The target is cgi121, a subunit of the EKC/KEOPS complex from Schizosaccharomyces pombe.

Target sequence: MILPLFPETQVHVFVYENVSNCAAIHEQLISQNPIYDYAFLDAATILYKKQVYSAIIRALEDRRDEQMKTKTIHSEVILSLSPKTEISSAFRQFSMTKKSKNIVVVKIDSKLTEEEEFERLDKLVEGNRVEFSDEELQKLIDFKVLKKNYKLDPSTLENPLASILSSIALRGYS

Starting nanobody sequence: QVQLVESGGGLVQAGGSLRLSCAASGRTFSDYTMAWFRRAPGKEREFVAAITWSGDSTFYTDSVKGRFTISRDHAKNTVSLQMNSLRPEDTAVYYCAAESYDWGTPYEYDYWGQGTRVTVSA

Folding the sequences together gives this model.
């Protein structure tokens, strides 16, 4: 997929449920294995497609403006999901862990079609691919985690999307 | 400012043992993943071993599994690498590394030591 503001940047997003090898993937990330150069997110923290796209756009804007705080665009996506600028908090809150069961995987600057990238990723992830859709994401979310991560007020829960997107867009201005 | 200082390198014969130590100064690494990397002459730096703060998880490159043991001492703010059954192929400069954040993700090791040389003679 290509975002309108970044026409030269191909992005793919995949969702896996019932992943059995998050601990092995985590080991590969710790060892800096380049085959695993993706953003691995815990799906329990992702409710909307727009949440992921807004973080990708923010990361790409920060890269364009030479304002990235992390070393890779994929780690910058993880940071960009957070309403705060603290890198360690963002990874603790949004990144896949060895105990995660469902994941969202982002590839930025892909040179492959979606199908080709999926074939590569599917060799790395032992789980069931599902559609990247709000319907599927809503089945995988943990609302307690979402509320904590974005400090959602019970009185504003009628429109949590707007609060989440504002937090991503306005990070660093508060 | 965080600083990492390695010690314990030296010359050893094949089959011997060495214990590397990494002392952290500046601030506590209570929530950081700590790792050892190595660079052999003419090669790129490669991962050797890592340990999460909790000690729940340790990770090793395949060529050192069963021979090297990573451990940490929270009271002394140190990480150690016990290297047994050393081979000439283990000859390298060994670097201690730490993340800049408190989760054990391997995306960024921002703090690096100067390195300590290990030479394993045949």
């Amino acid at each position: 997929m290509i975002l309108p503001l970044f026409p030269e940047t191909q992005v793919h997003v995949f969702v896996y449920e019932n992943v059995s090898n998050c601990a092995a993937i985590h080991e590969q990330l710790i060892s800096q294995n380049p085959i695993y150069d993706y953003a691995f997110l815990d799906a329990a923290t992702i409710l909307y497609k727009k949440q992921v796209y807004s973080a990708i756009i923010r990361a790409l804007e920060d890269r364009r403006d030479e304002q990235m705080k992390t070393k890779t665009i994929h780690s910058e996506v993880i940071l960009s999901l957070s309403p705060k600028t603290e890198i360690s908090s963002a990874f603790r809150q949004f990144s896949m862990t060895k105990k995660s069961k469902n994941i969202v995987v982002v590839k930025i600057d892909s040179k492959l079609t979606e199908e080709e990238e999926f074939e590569r990723l599917d060799k790395l992830v032992e789980g069931n691919r599902v559609e990247f859709s709000d319907e599927e994401l809503q089945k995988l979310i943990d609302f307690k985690v979402l509320k904590k991560n974005y400090k959602l007020d019970p009185s504003t829960l009628e429109n949590p999307l707007a609060s989440i997107l504002s937090s991503i867009a306005l990070r660093g201005y508060s | 400012q965080v600083q990492l200082v390695e010690s314990g390198g030296g010359l050893v014969q094949a089959g011997g043992s060495l214990r590397l130590s990494c002392a952290a100064s500046g601030r506590t690494f209570s929530d950081y993943t700590m790792a050892w990397f190595r660079r052999a002459p003419g090669k790129e730096r490669e991962f050797v071993a890592a340990i999460t703060w909790s000690g729940d998880s340790t990770f090793y490159t395949d060529s050192v599994k069963g021979r090297f043991t990573i451990s940490r001492d929270h009271a002394k703010n140190t990480v150690s690498l016990q290297m047994n059954s050393l081979r000439p192929e283990d000859t390298a400069v060994y670097y201690c590394a730490a993340e800049s954040y408190d989760w054990g993700t391997p995306y960024e090791y921002d703090y690096w030591g100067q390195g300590t040389r290990v030479t394993v003679s045949a």

Nothing here is measured in a lab: the structures and the effects of all substitutions are computed predictions.

## Step 1: Three smaller side chains

Predicted affinity after the binder substitutions D56→G + W103→F + Y107→S stays as poor as at the start. Neither design docks convincingly, so there are no contacts to interpret, and the start remains the running best.

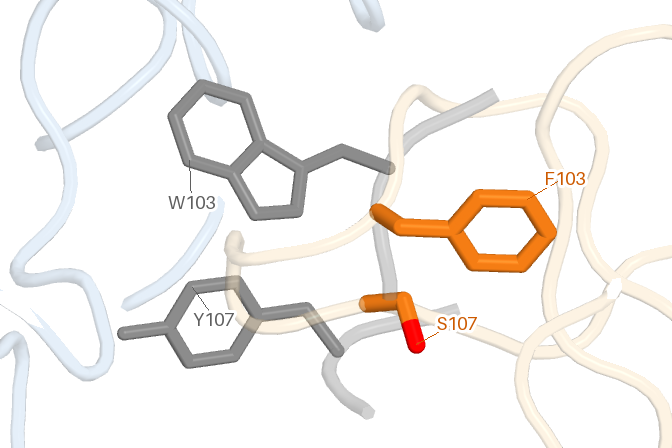
Y107→S and W103→F, with old side chains gray and new ones orange; target residues, otherwise blue, are too distant to draw. In every panel, a dashed line is a polar contact in that particular model; the discussion ignores those that don't recur across predictions.

## Step 2: Leucine in CDR1

The T33→L + W103→F + Y107→S variant is predicted to bind just as poorly and is set aside. Its placement on the target is still uncertain.

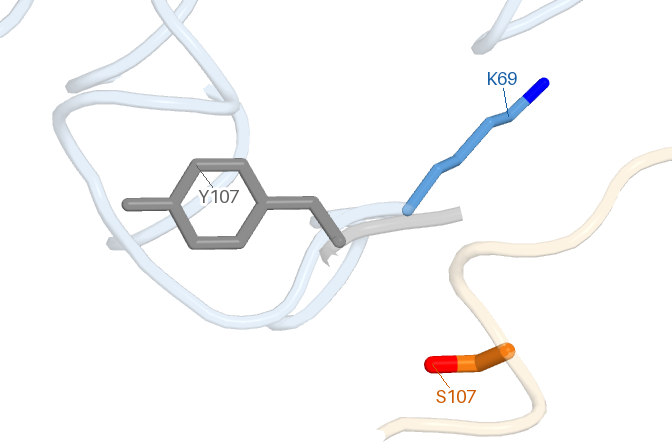
Y107→S, with target K69.

## Step 3: Trimming CDR3

Carrying W103→F + T105→S + Y107→S, the modelled complex appears no more stable than the running best. No reliable binding mode emerges, and the start stays.

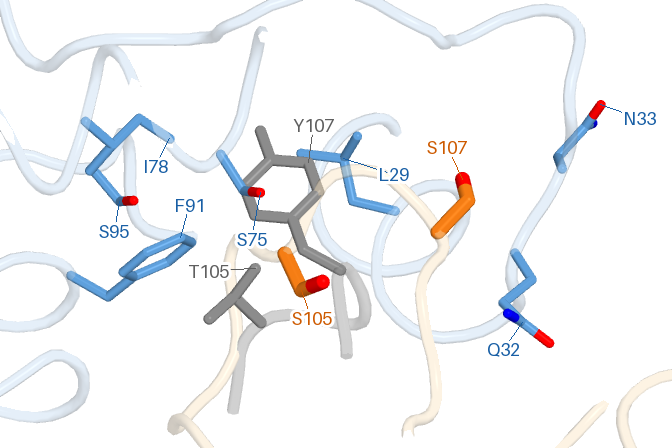
Y107→S and T105→S, with target L29, Q32, S75 and F91.

## Step 4: Positions 102 and 107

D102→E + Y107→S is a keeper, predicted to bind better. Binder S107 hydrogen-bonds to the backbone of target L29, rests against I30 and bonds through its own backbone to Q32. Binder E102 only grazes target H26 and I30.

Serine may fit where tyrosine is too bulky. Yet it brings no gain in the earlier combinations, all containing F103, so it cannot take sole credit.

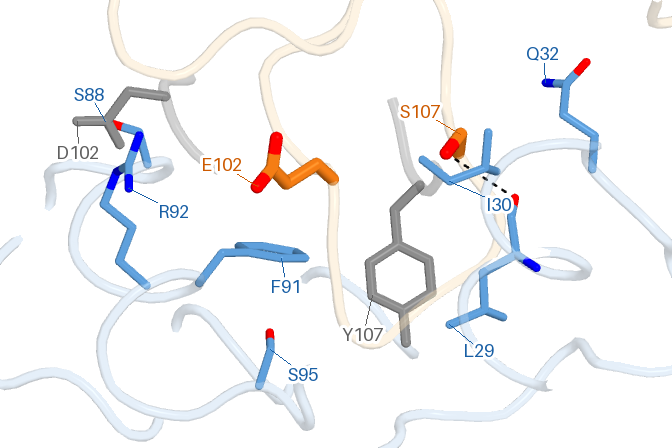
Y107→S and D102→E, with target L29, I30, Q32 and F91.

## Step 5: Trading aromatic rings

Predicted affinity decreases with F59→W + E102→D + W103→F, so these are dropped. In the running best, binder F59 lies against target H26, E27 and I30, and binder W103 against target H26 and T97. The variant no longer docks reliably, leaving the culprit unclear.

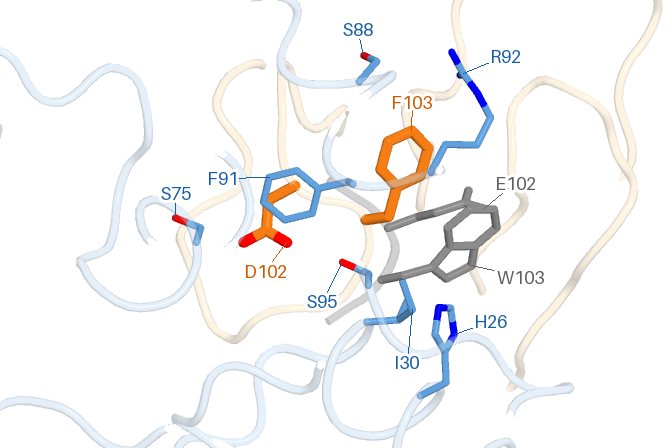
W103→F and E102→D, with target H26, I30, F91 and S95.

## Step 6: Proline in CDR3

For S100→P + E102→D + W103→F, predicted binding is on par with the running best, which stays. The smaller binder F103 only brushes target L29, F91 and S95, and binder E108 loses its bonds to the backbone of target K71 and T72. The contacts do not explain why this costs so little.

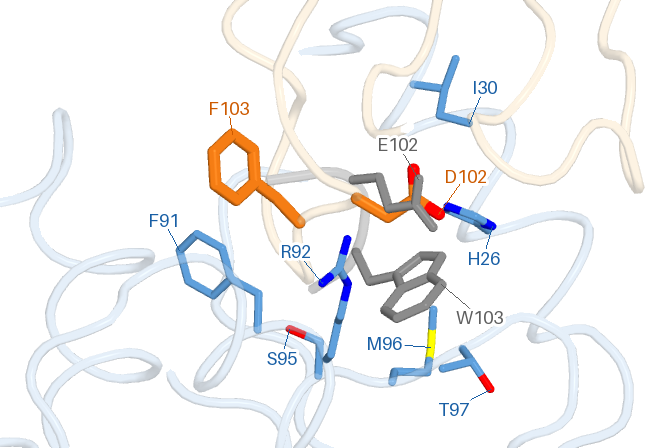
W103→F and E102→D, with target H26, F91, S95 and T97.

## Step 7: Moving a negative charge

With G55→D + E108→Q, the modelled complex appears more stable and becomes the running best. Where glycine had no lasting contact, binder D55 forms a salt bridge with target K98. Binder Q108 touches target K71 and T72 but lacks glutamate's hydrogen bonds. The new charge pair plausibly outweighs that loss, though neither substitution is tested alone.

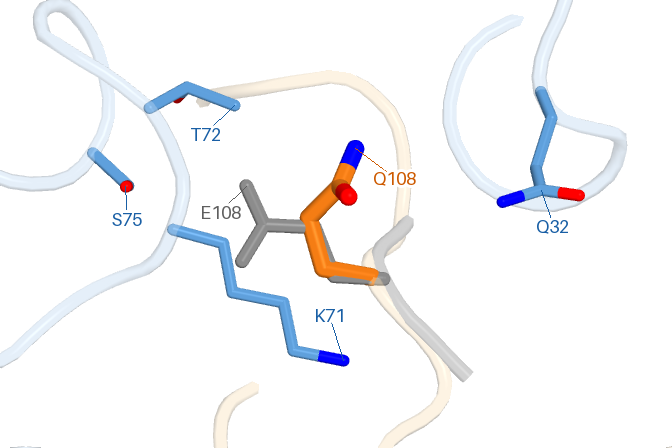
E108→Q, with target K71, T72 and S75.

## Step 8: Across CDR1 and CDR3

S30→E + E99→A + W103→F + S107→T is kept, with far better predicted binding. Binder F103 sits against target H26 and T97 without tryptophan's hydrogen bonds. Binder T107 retains the backbone bonds to target L29 and Q32 and adds a side-chain bond to the L29 backbone.

Binder positions 30 and 99 make no persistent target contact, though they might influence loop shape. These modest contact changes do not account for so large a gain.

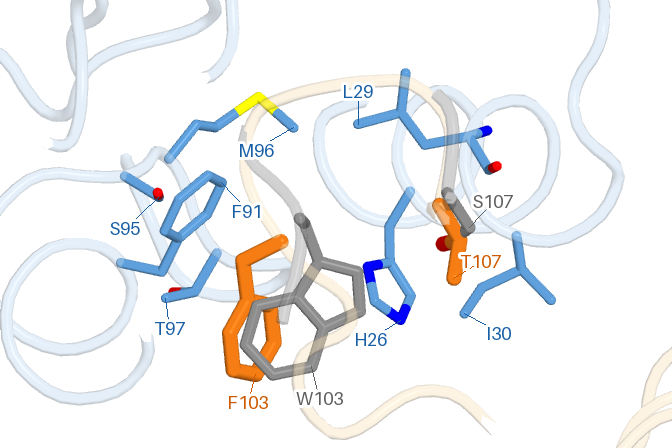
W103→F and S107→T, with target H26, L29, I30 and T97.

## Step 9: A change in each CDR

Predicted affinity falls sharply after R27→F + S54→E + E102→D, and the set is discarded. The binder shifts: its E54 skims target T97, K98 and K99, its F103 moves from target H26 to F91, and its F47 and Y101 leave target S31 and I87, respectively. The disturbed packing may explain the loss, but no single substitution can be blamed.

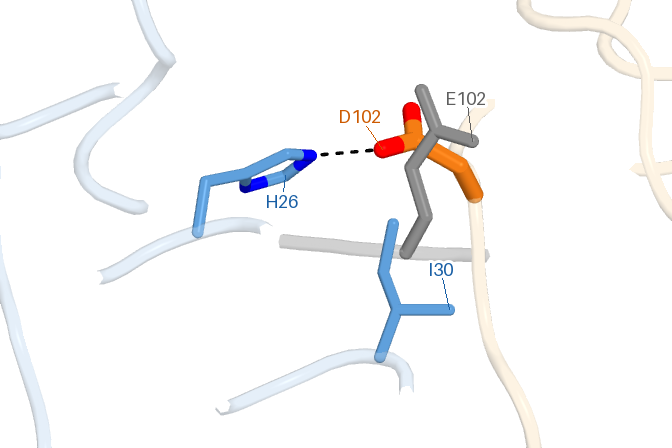
E102→D, with target H26 and I30.

## Step 10: A shorter acid

With E102→D alone, predicted binding matches the running best, so E102 stays. Binder D102 makes a backbone hydrogen bond to target H26 and leans on I30, while binder F103 loses target H26. This apparently even trade suggests aspartate alone does not cause the previous decline.

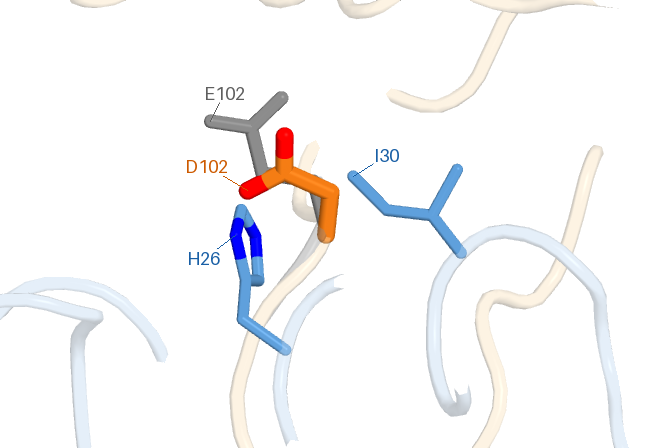
E102→D, beside target H26 and I30.

## Step 11: Positions 101, 107 and 108

Carrying Y101→W + T107→V + Q108→E, the modelled complex appears more stable and takes over as the running best. Binder W101 covers target I87 and F91, as tyrosine did. Binder V107 keeps its backbone bonds and exchanges a hydroxyl's hydrogen bond for nonpolar packing with target L29 and I30.

Binder E108 again bonds to target K71 and T72, and also to S75. Both the valine's packing and the glutamate's hydrogen bonds could contribute.

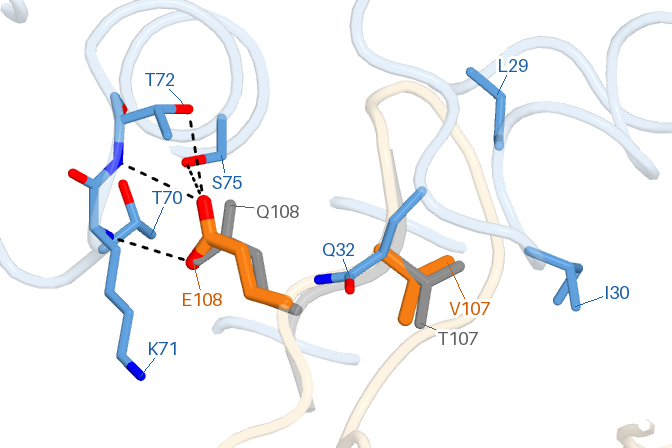
Q108→E and T107→V, with target L29, I30, K71, T72 and S75.

## Step 12: Positions 55 and 102

D55→G + E102→D brings no predicted gain or loss and is not adopted. Binder position 55 gives up its salt bridge to target K98, but neighbouring binder D56 takes it over. Having another acid nearby probably cushions the change.

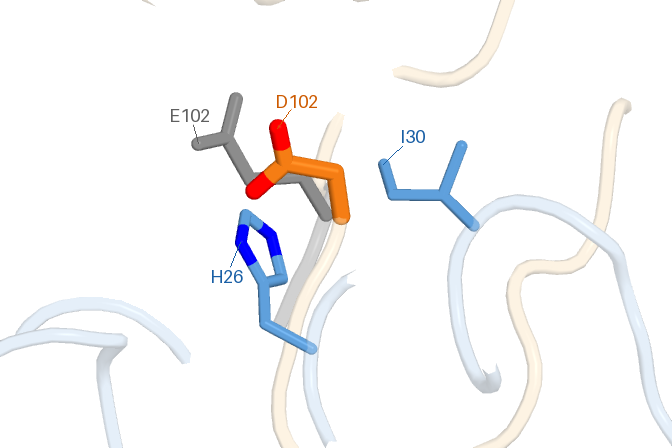
E102→D, with target H26 and I30.

## Step 13: Tyrosine at 104

Predicted affinity drops steeply following G104→Y, so glycine stays. The backbone bond to target F40 survives, and the new ring meets target I78, F91 and S95. However, binder W101 loses target I87, binder T105 loses target S75, and binder E108 loses its bond to target K71. The bulky ring seems to gain its contacts by displacing the surrounding loop.

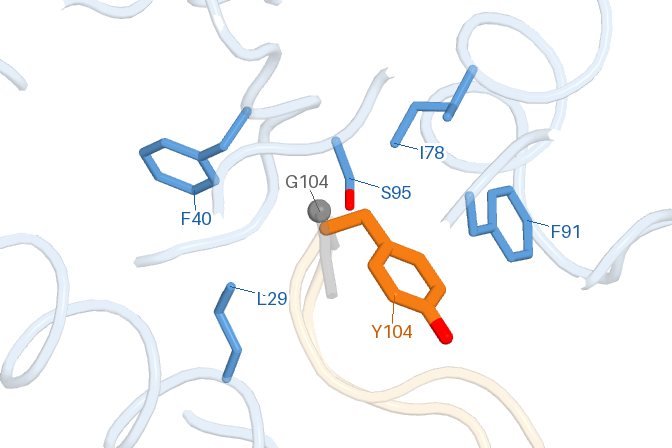
G104→Y, with target F40, I78, F91 and S95.

## Step 14: Aspartate beside W101

The E102→D variant is predicted to bind about as well as the running best, which stands. Either acid bonds to target H26 through its backbone, which may be why side-chain length matters little.

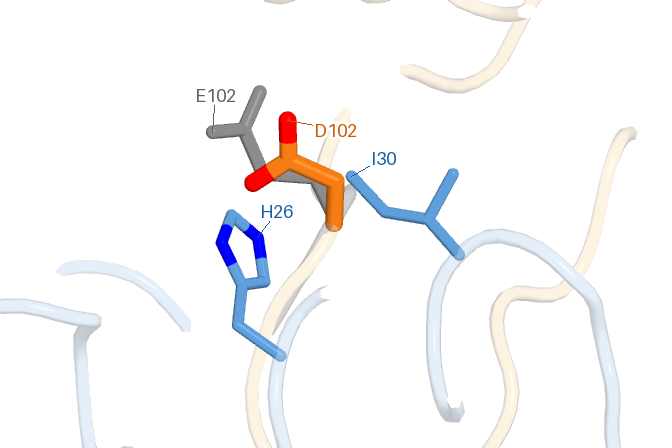
E102→D, near target H26 and I30.

## Step 15: Neighbours in CDR2

With W53→Y + S54→E, the modelled complex appears slightly more stable, and both are carried forward. Binder Y53 lightly touches target R92, where tryptophan had no consistent contact. Binder position 54 has no steady partner before or after.

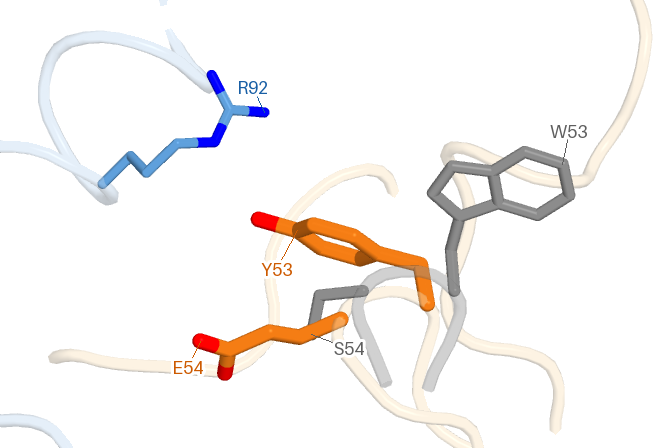
W53→Y and S54→E, with target R92.

## Step 16: Tryptophan at 53

Y53→W is dropped, with weaker predicted binding. Binder W53 lies more fully against target R92, but binder F59 loses target I30, so the larger ring may unsettle packing elsewhere. This isolated reversal favors tyrosine, at least alongside binder E54.

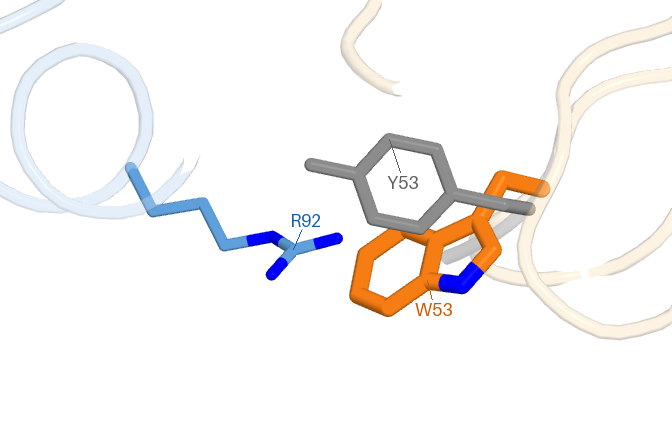
Y53→W, with target R92.

## Step 17: Positions 101 to 103

Predicted affinity increases with W101→Y + E102→D + F103→W, giving a new running best. Binder Y101 adds target S88 to I87 and F91, and binder D102 adds a side-chain hydrogen bond to target H26. Binder W103 reaches beyond target H26 and T97 to C22, M96 and K98.

Tryptophan's broader surface may help, though the three changes are not separated. All restore starting residues, suggesting that their value depends on the rest of the binder.

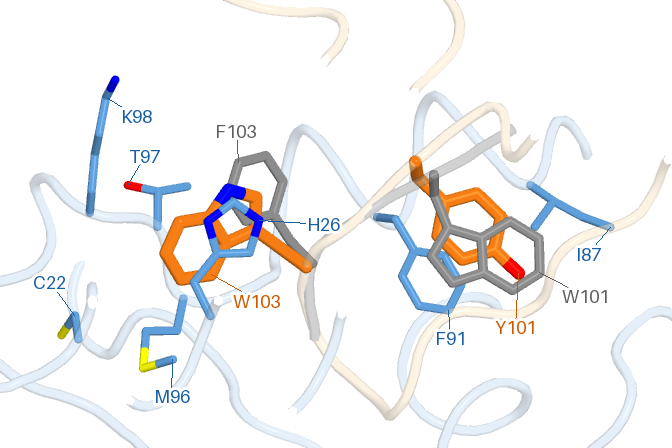
F103→W and W101→Y, with target C22, H26, I87, F91, M96, T97 and K98.

## What cgi121 wants from a binder

The best design overall comes from step 17 and is predicted to bind far better than the start, with a confidently modelled interface. Its net changes are S30→E + W53→Y + S54→E + G55→D + E99→A + Y107→V.

Final sequence: QVQLVESGGGLVQAGGSLRLSCAASGRTFEDYTMAWFRRAPGKEREFVAAITYEDDSTFYTDSVKGRFTISRDHAKNTVSLQMNSLRPEDTAVYYCAAASYDWGTPVEYDYWGQGTRVTVSA

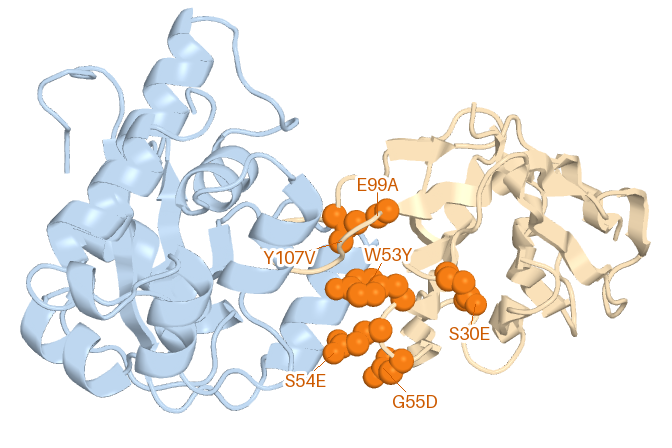
The final complex, with the target pale blue, the binder pale orange and side chains that differ from the start as orange spheres.

The predictions favor an interface carried by CDR3. Aromatics at binder positions 101 and 103 cover the target's I87/F91 and H26/T97 patches, with either acid tolerated between them. A compact residue at binder 107, valine in the best design, fits against target L29 and I30, while binder E108 hydrogen-bonds to the target's K71–T72 backbone and binder D110 pairs with K71.

Around this core, the favored design sets binder F47 and F59 against target I30, binder Y53 against target R92, and a CDR2 acid near target K98. The predictions argue against tryptophan at binder 53 beside E54 and, most strongly, against replacing binder G104 with a bulky ring, whose extra contacts appear to come at its neighbours' expense.